The starting design is an antibody Fv that lies along a helix of its target, the ribose-phosphate pyrophosphokinase N-terminal domain-containing protein from the FCB group. The structures and binding effects described here are all computed, and none has been measured.

The target sequence is MPELKLFAGRSNPRLAERIAKLVGQRLGECQIRNFSDGEIWVKYAENIRGSDVFIIQSTNPPADNLMELLIMVDAARRASARRVTAVIP

The starting Fv is VH: EVQLVESGGGLIQPGGSLRLSCAASGLDLDDAIISWVRQAPGKGLEWVSVLFFSFYPLYAGSVKGRFTISRDNSKNTLYLQMNSLRAEDTAVYYCARMTYSGAFDVWGQGTTVTVSS VL: DIQMTQSPSSLSASVGDRVTITCRASQSIGSYLNWYQQKPGKAPKLLIYAASKLQSGVPSRFSGSGSGTDFTLTISSLQPEDFATYYCQQSYSLDGITFGPGTKVDIK

The two are predicted to dock like this:
């Protein structure tokens, strides 16, 4: 059975925690950093291979919010998640 | 050396369809953010569409529903399918790589689309 | 919709002059502002990104400043090869990227 894993970006951490509580799930461990040139780096600190991955991120401007979501989706795809679903409040 | 080369431009009647190509070398489209930007004769630059990492497209309001951005992984080539063409779509069409800051740091030479009766 | 305006629409200047071009956004865009140079018949070339950061390979006579709604591109000493049209572009909203109308710089 695919394992469900829930992660959040940095755009609205309080909302992400509230969503996690309401659905009865913890947020998984994910490292997100900015380099000096504005590049966003994402690493999943849990094994997400074969999992159904959900990513909570508000995508309102500035552009970093949407960019971060898309980089998190791409990183999950490259880590062989079975499905990746964006949860955009 | 990263290069983008556009092709597929031409003369087309209003209501017609045309597919533009953007051949990439020196980069993998799966790792890139590539946009179409156009410039009407004697006018400024207008963003048209962008494809993030080969899976997430966005479109300008003026082309949404008529244009489709896509790619062919085996050819490392981006496409812009343009349907229901109008005279105001007449322009030089560039493909350009977008950085994470949203700037366009690599541009092709452009391909010309003319929509005329 | 974030509208970008530029001033002046055109200018003429002599080699060696300091040239200043302004760009204004219809709302605050932080530092999400880029500058391009375009010569006739050529594709645009990125000069400045993130309002003030110089793109690799661009001469140091080009500089950018500003944040919020008001931005400036400066050419400290105009050269003959700087004859071109200059565009600003906001990247604050990636689903509505917009360019300024351009500033044409003619060299006497």
């Amino acid at each position: 059975m695919p394992e469900l894993k829930l992660f959040a970006g940095r755009s609205n951490p309080r909302l992400a925690e509230r969503i996690a509580k309401l659905v009865g799930q913890r947020l998984g461990e994910c490292q997100i950093r900015n380099f000096s040139d504005g590049e966003i780096w994402v690493k999943y600190a849990e094994n997400i291979r074969g999992s159904d991955v959900f990513i909570i991120q508000s995508t309102n401007p500035p552009a970093d919010n949407l960019m971060e979501l898309l980089i998190m989706v791409d990183a999950a795809r490259r880590a062989s998640a079975r499905r990746v679903t964006a949860v955009i409040p | 050396e990263v290069q983008l080369v556009e092709s597929g431009g031409g003369l087309i009647q209003p209501g017609g369809s045309l597919r533009l190509s953007c051949a990439a070398s020196g980069l993998d489209l799966d790792d890139a953010i590539i946009s179409w930007v156009r410039q009407a004769p004697g006018k400024g630059l207008e963003w048209v569409s962008v494809l993030f990492f080969s899976f997430y497209p966005l479109y300008a309001g003026s082309v949404k529903g008529r244009f489709t951005i896509s790619r062919d992984n085996s050819k490392n080539t981006l496409y812009l399918q343009m349907n229901s063409l109008r005279a105001e779509d007449t322009a030089v069409y560039y493909c350009a790589r977008m950085t994470y800051s949203g700037a366009f740091d690599v541009w092709g030479q452009g391909t010309t689309v003319t929509v005329s009766s | 919709d974030i509208q970008m305006t530029q001033s002046p629409s055109s200018l003429s200047a002599s080699v060696g002059d300091r040239v200043t071009i302004t760009c204004r956004a219809s709302q605050s865009i932080g530092s999400y502002l880029n500058w391009y140079q375009q010569k006739p018949g050529k594709a645009p070339k990125l000069l400045i990104y993130a309002a003030s950061k110089l793109q690799s390979g661009v001469p140091s006579r080009f500089s950018g400043s500003g944040s919020g709604t008001d931005f400036t591109l400066t050419i400290s000493s105009l050269q003959p090869e700087d004859f071109a049209t200059y565009y600003c572009q906001q990247s604050y909203s990636l689903d509505g990227i917009t360019f300024g109308p351009g500033t044409k710089v003619d060299i006497k």

Numbering runs sequentially along each chain rather than following an antibody scheme. Binder residues carry VH or VL, and unlabelled residues belong to the target.

The helix presents a hydrophobic face, formed by M67, L70, I71 and V73, which CDR-H2 covers with VH F52, F53, F55 and Y56. VH I33 also rests on M67, while VH Y100 spans I71 and E39 on a neighbouring strand. At one end of the helix, VH D31 forms a salt bridge with R78, and VH D30 adds a backbone hydrogen bond. At the other, VL Y32, Y92 and L94 gather around P61, P62, A63 and D64. Each variant is compared with the baseline, the best design up to that point.

Carrying VL L94->V, the binder is predicted to be much weaker than the baseline. The CDR-L3 leucine sits against A63 at the start of the helix. Valine is shorter and branches next to the backbone, so it may fit poorly, but the variant yields no reliable docked structure in which to check this.

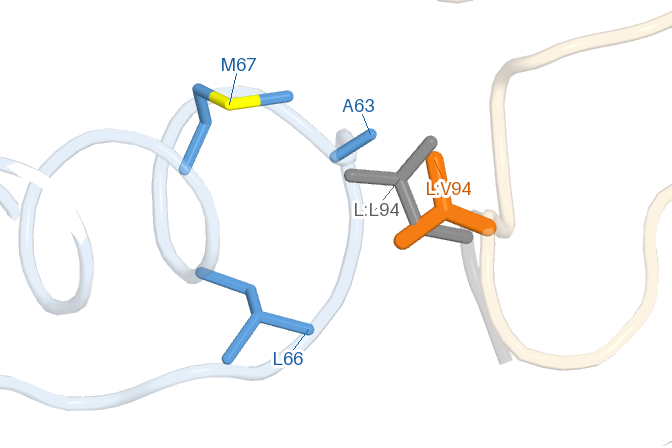
VL L94->V beside target A63, L66 and M67, with the old side chain gray, the new one orange and target residues blue. The close-ups each come from a single predicted structure, whose polar contacts are dashed; the description keeps to bonds found in a majority of the models.

The VL Y92->T variant is a weaker binder in the prediction. Threonine keeps the main-chain hydrogen bond to A63 but gives up the tyrosine's contacts with P61 and P62. Aromatic rings sit well against prolines, and that loss probably outweighs a new contact between VH Y100 and M67.

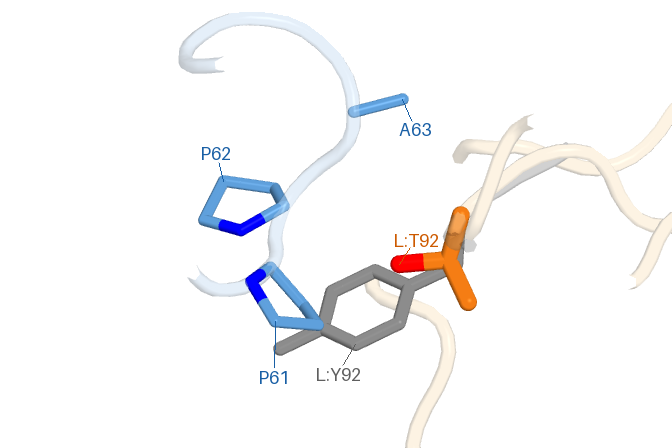
VL Y92->T with target P61, P62 and A63.

The modelled interaction between the target and the VH F55->Y + VH Y100->R variant is essentially unaffected. VH Y55 stays on L70 and V73 and hydrogen-bonds to the L70 backbone, but leaves D74 and R77. VH R100 retains E39 and I71 and reaches M67, as does VL L94. The edits may each be neutral, or they may cancel.

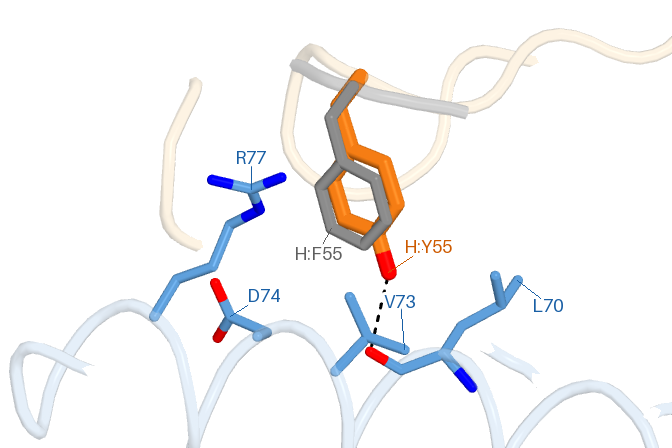
VH F55->Y with target L70, V73, D74 and R77.

Relative to the baseline, VH D30->H + VH F53->N is expected to bind far worse. No dependable pose emerges. The aspartate had a backbone hydrogen bond to R78, and the phenylalanine covered L70, I71 and D74. A small polar amide seems ill suited to that largely hydrophobic patch, though either edit could be responsible.

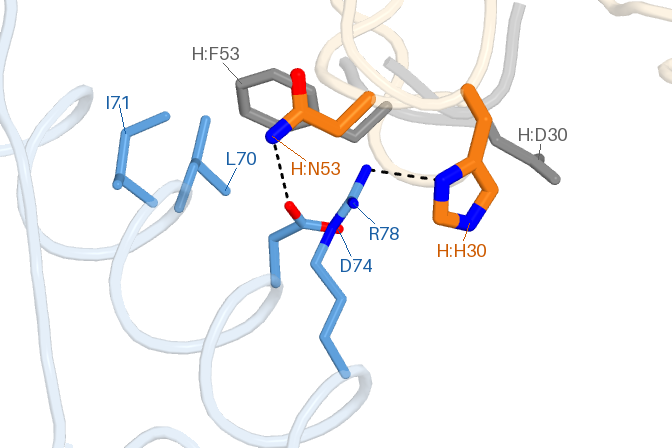
VH D30->H + VH F53->N with target L70, I71, D74 and R78.

Once VH S101->K is made, the computed interaction is strengthened. This CDR-H3 serine had no stable contact, whereas lysine just grazes D37 and G38, and the adjacent VH Y100 picks up M67. A positive charge near the acidic D37 and E39 plausibly helps, although no salt bridge appears. The edit joins the baseline.

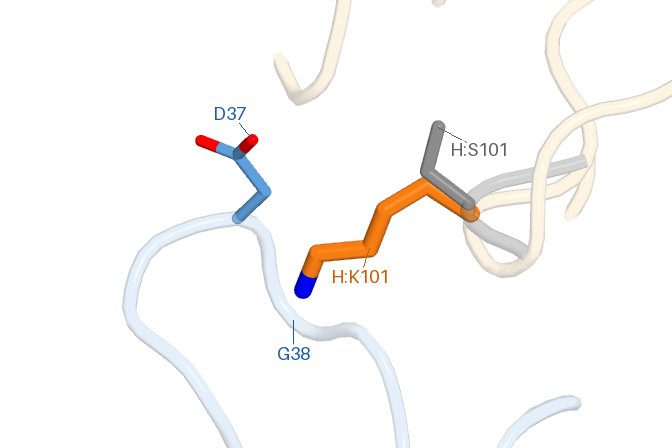
VH S101->K with target D37 and G38.

With VH S54->G + VL D95->A, predicted binding is preserved. Glycine removes the serine's hydrogen bond to R77, and VL position 95 makes no lasting contact either way. VH F53 also releases D74, and VH Y100 releases M67. These losses seem to cost little, but with no gain the pair is left behind.

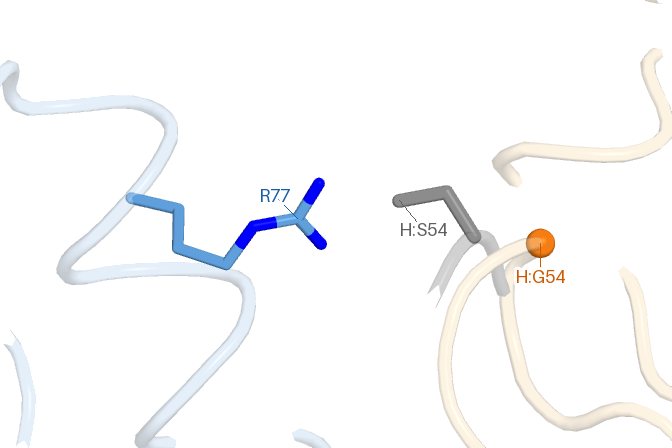
VH S54->G with target R77.

Carrying VH F55->V, the binder is expected to be weaker. The phenylalanine stretches across L70, V73, D74 and R77, while valine reaches only R77. VH Y56 also loses L66, and VL Y32 loses A63. Valine is probably too small to cover this part of the helix.

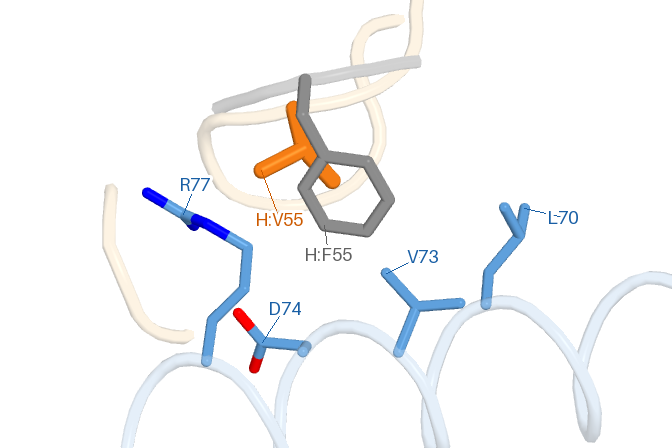
VH F55->V with target L70, V73, D74 and R77.

The VL G30->E + VL S93->D variant is modelled as a stronger binder. VL E30 brushes P62, where glycine made no consistent contact, and VL D93 settles against P61, which serine only skimmed. Meanwhile VH S54 loses its hydrogen bond to R77. Fuller coverage of the proline loop may explain the gain, though neither edit can be credited alone. Both are carried forward.

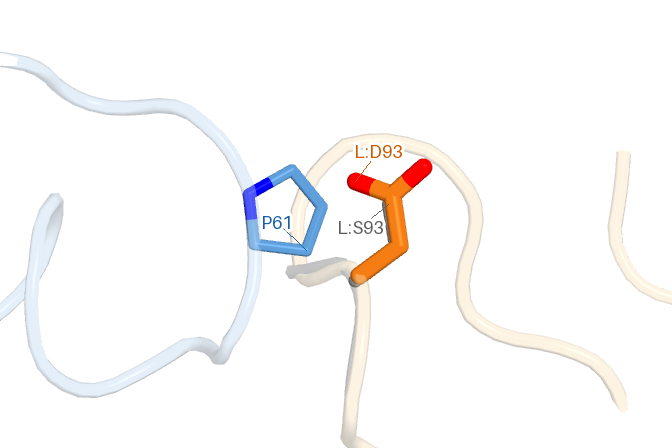
VL S93->D with target P61.

The predicted interaction between the target and the VH F55->I + VL Y92->S variant suffers badly. Isoleucine reaches the same residues as the phenylalanine did. Serine keeps the main-chain bond to A63 but abandons P61 and P62, and VL D93 comes off P61 too. A new salt bridge from VH D30 to R78 does not make up the deficit. The uncovered prolines recall the threonine result, but isoleucine may contribute as well.

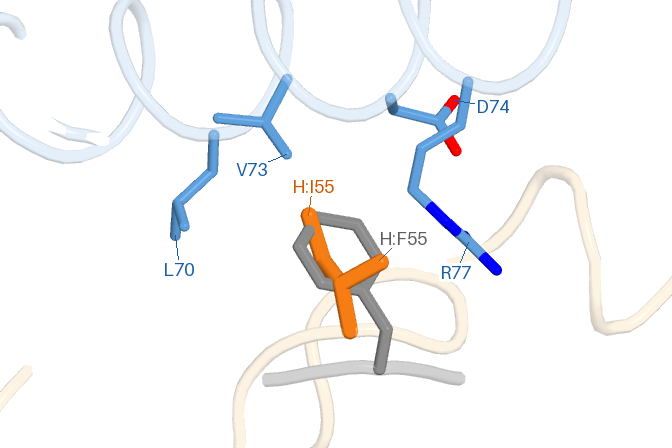
VH F55->I with target L70, V73, D74 and R77.

Relative to the baseline, VH F53->L is predicted to bind about the same. The ring lay on L70 and I71, whereas leucine contacts D74 instead. The contacts do not explain why leaving the hydrophobic patch costs so little. Phenylalanine stays in the baseline.

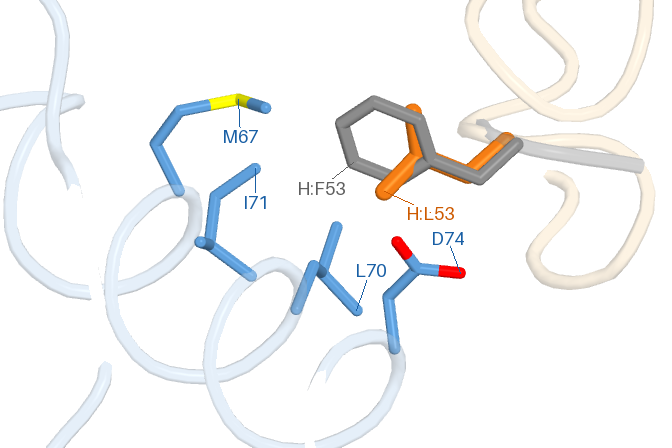
VH F53->L with target M67, L70, I71 and D74.

Once VH Y100->Q is made, the modelled interaction is strengthened. Glutamine keeps the tyrosine's contacts with E39, M67 and I71 and adds a hydrogen bond to the backbone of I40. That bond is the likely source of the gain, since a slim side chain with an amide tip can lie along the helix and still pair with the strand. VH Q100 is retained.

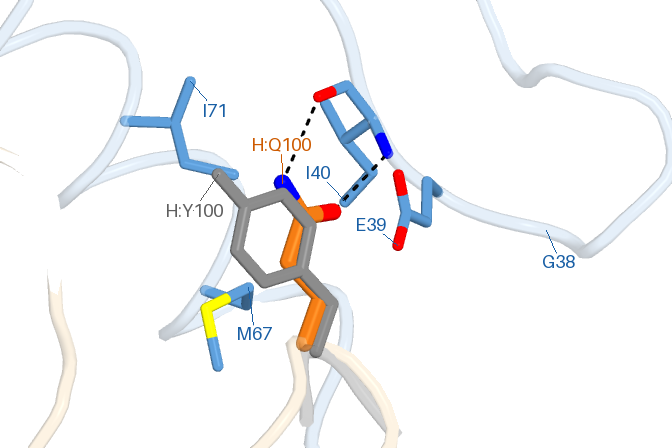
VH Y100->Q with target G38, E39, I40, M67 and I71.

With VL D93->G + VL L94->S, computed binding is diminished. Glycine gives up P61 for a glancing contact with A63. Serine trades the leucine's hold on A63 for a contact with L66 and a hydrogen bond to the T59 backbone, and VL Y32 also loses A63. The new arrangement appears to be worth less than the packing it replaces.

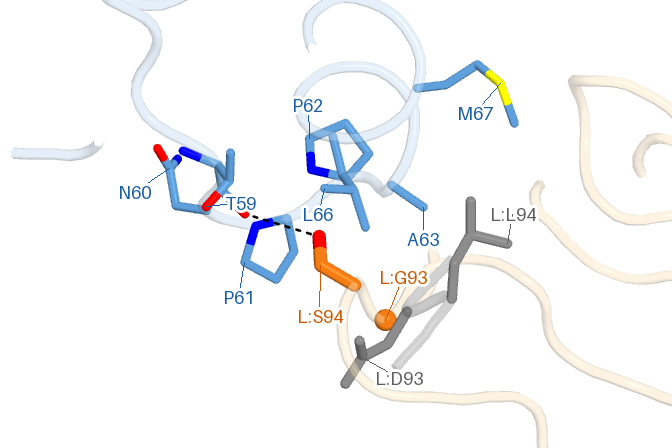
VL D93->G + VL L94->S with target T59, N60, P61, P62, A63, L66 and M67.

Carrying VL Y32->G, the binder is predicted to be about as strong as the baseline. This CDR-L1 tyrosine touches P62, A63 and D64 and hydrogen-bonds to D64, and glycine keeps none of that. The contacts cannot account for the result, a reminder that a well-connected residue need not contribute much. The edit is not kept.

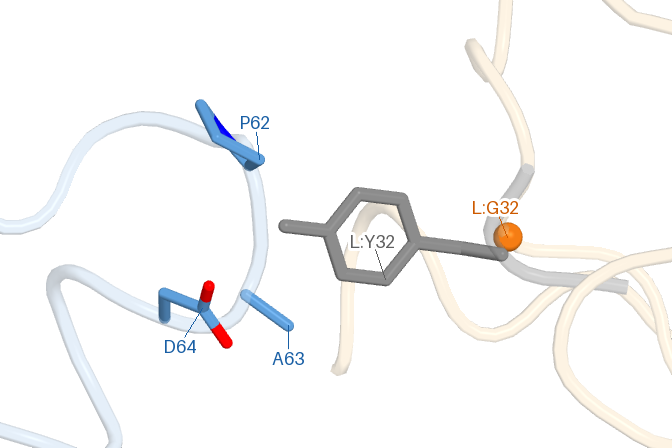
VL Y32->G with target P62, A63 and D64.

The VH Y56->F variant is much the same as the baseline in expected binding. Either ring rests on L70, so the hydroxyl appears dispensable. The baseline keeps its tyrosine.

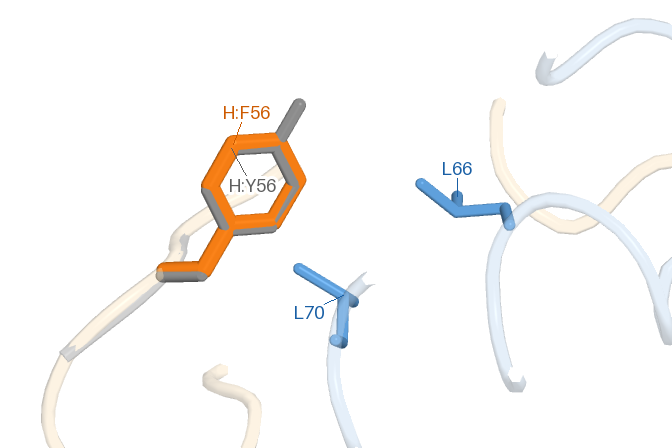
VH Y56->F with target L66 and L70.

The computed interaction between the target and the VH D28->T + VH S54->G variant benefits. Neither position holds a stable target contact before or after, but VH F53 now extends onto M67. Glycine may let CDR-H2 settle more closely, or the loss of a charge from CDR-H1 may matter. VH S54->G gave no gain with a different partner in an earlier baseline, so the cause remains open. Both edits are adopted.

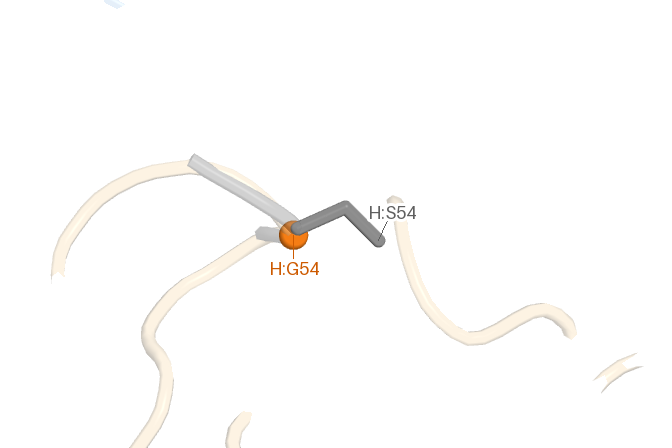
VH S54->G, with no target residue close enough to be drawn.

Relative to the baseline, VH F53->V is predicted to bind far worse. Valine forfeits M67, L70 and I71 and touches only D74. Leucine made a similar shift harmlessly in an earlier baseline, so lost contacts are not the whole explanation. Valine's shorter reach or its branching near the backbone may be the difference.

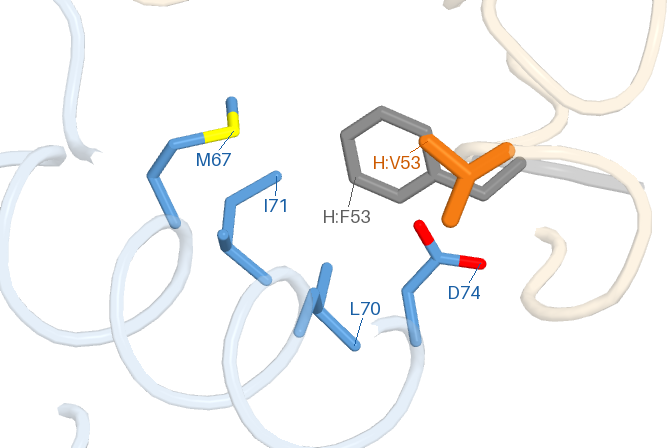
VH F53->V with target M67, L70, I71 and D74.

Once VH Y56->L + VL L94->R is made, the modelled interaction is severely undermined. VH L56 still meets L70, and VL R94 keeps A63 and adds M67, but VL Y32 loses A63 and VL D93 loses P61. A long, charged side chain on this nonpolar surface may displace its neighbours, although the missing ring at VH position 56 could also be to blame.

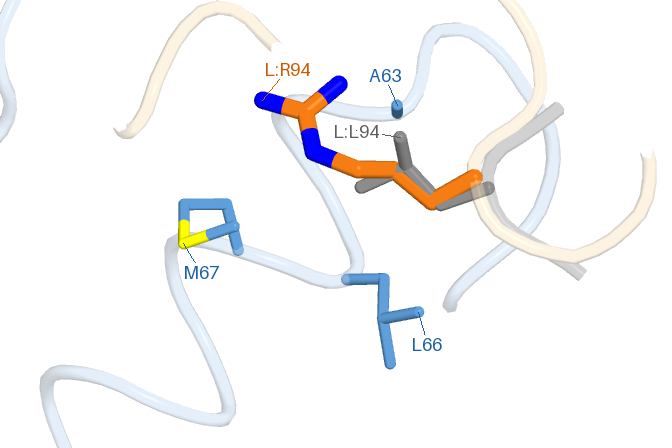
VL L94->R with target A63, L66 and M67.

With VH F53->R + VL Y92->V, predicted binding is greatly diminished. Arginine forms a salt bridge with D74 but vacates M67, L70 and I71, and VH F55 slips off L70. Valine retains P62 and the main-chain bond to A63 while losing P61. The salt bridge apparently cannot offset the combined changes at the two sites.

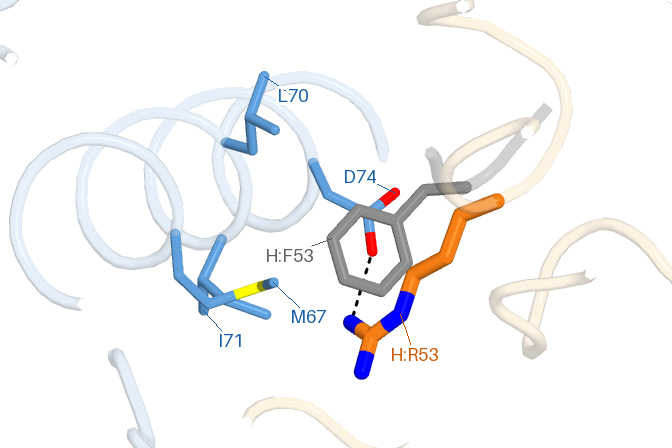
VH F53->R with target M67, L70, I71 and D74.

The best design overall carries VH D28->T + VH S54->G + VH Y100->Q + VH S101->K + VL G30->E + VL S93->D. It is predicted to bind far better than the start, and its interface is modelled with confidence.

Its sequence is VH: EVQLVESGGGLIQPGGSLRLSCAASGLTLDDAIISWVRQAPGKGLEWVSVLFFGFYPLYAGSVKGRFTISRDNSKNTLYLQMNSLRAEDTAVYYCARMTQKGAFDVWGQGTTVTVSS VL: DIQMTQSPSSLSASVGDRVTITCRASQSIESYLNWYQQKPGKAPKLLIYAASKLQSGVPSRFSGSGSGTDFTLTISSLQPEDFATYYCQQSYDLDGITFGPGTKVDIK

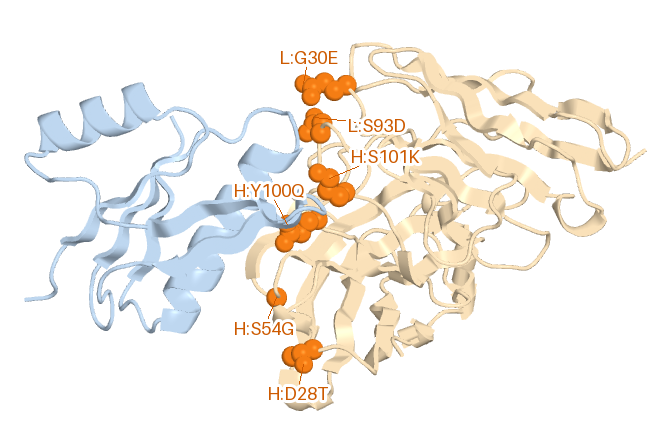
The final complex, with the target pale blue, the binder pale orange and side chains that differ from the start as orange spheres.

The predictions favor a binder that covers the helical face at M67, L70, I71 and V73 with large hydrophobic side chains. Phenylalanine suits VH 53 and VH 55, with leucine tolerated at VH 53, and either tyrosine or phenylalanine serves at VH 56. Beside the helix, they favor glutamine at VH 100 to reach the I40 backbone and lysine at VH 101 near the acidic D37. The salt bridge from VH D31 to R78 persists, though its worth is untested.

Around P61, P62 and A63, the predictions favor tyrosine at VL 92 and leucine at VL 94, since every variant replacing either fares worse, while VL Y32 seems expendable. VL E30 with VL D93 helps as a pair, as does VH T28 with VH G54. The changes to avoid are valine at VH 53, VH 55 or VL 94, small residues at VL 92 and, less certainly, polar or charged replacements that trade away hydrophobic packing for a hydrogen bond or salt bridge.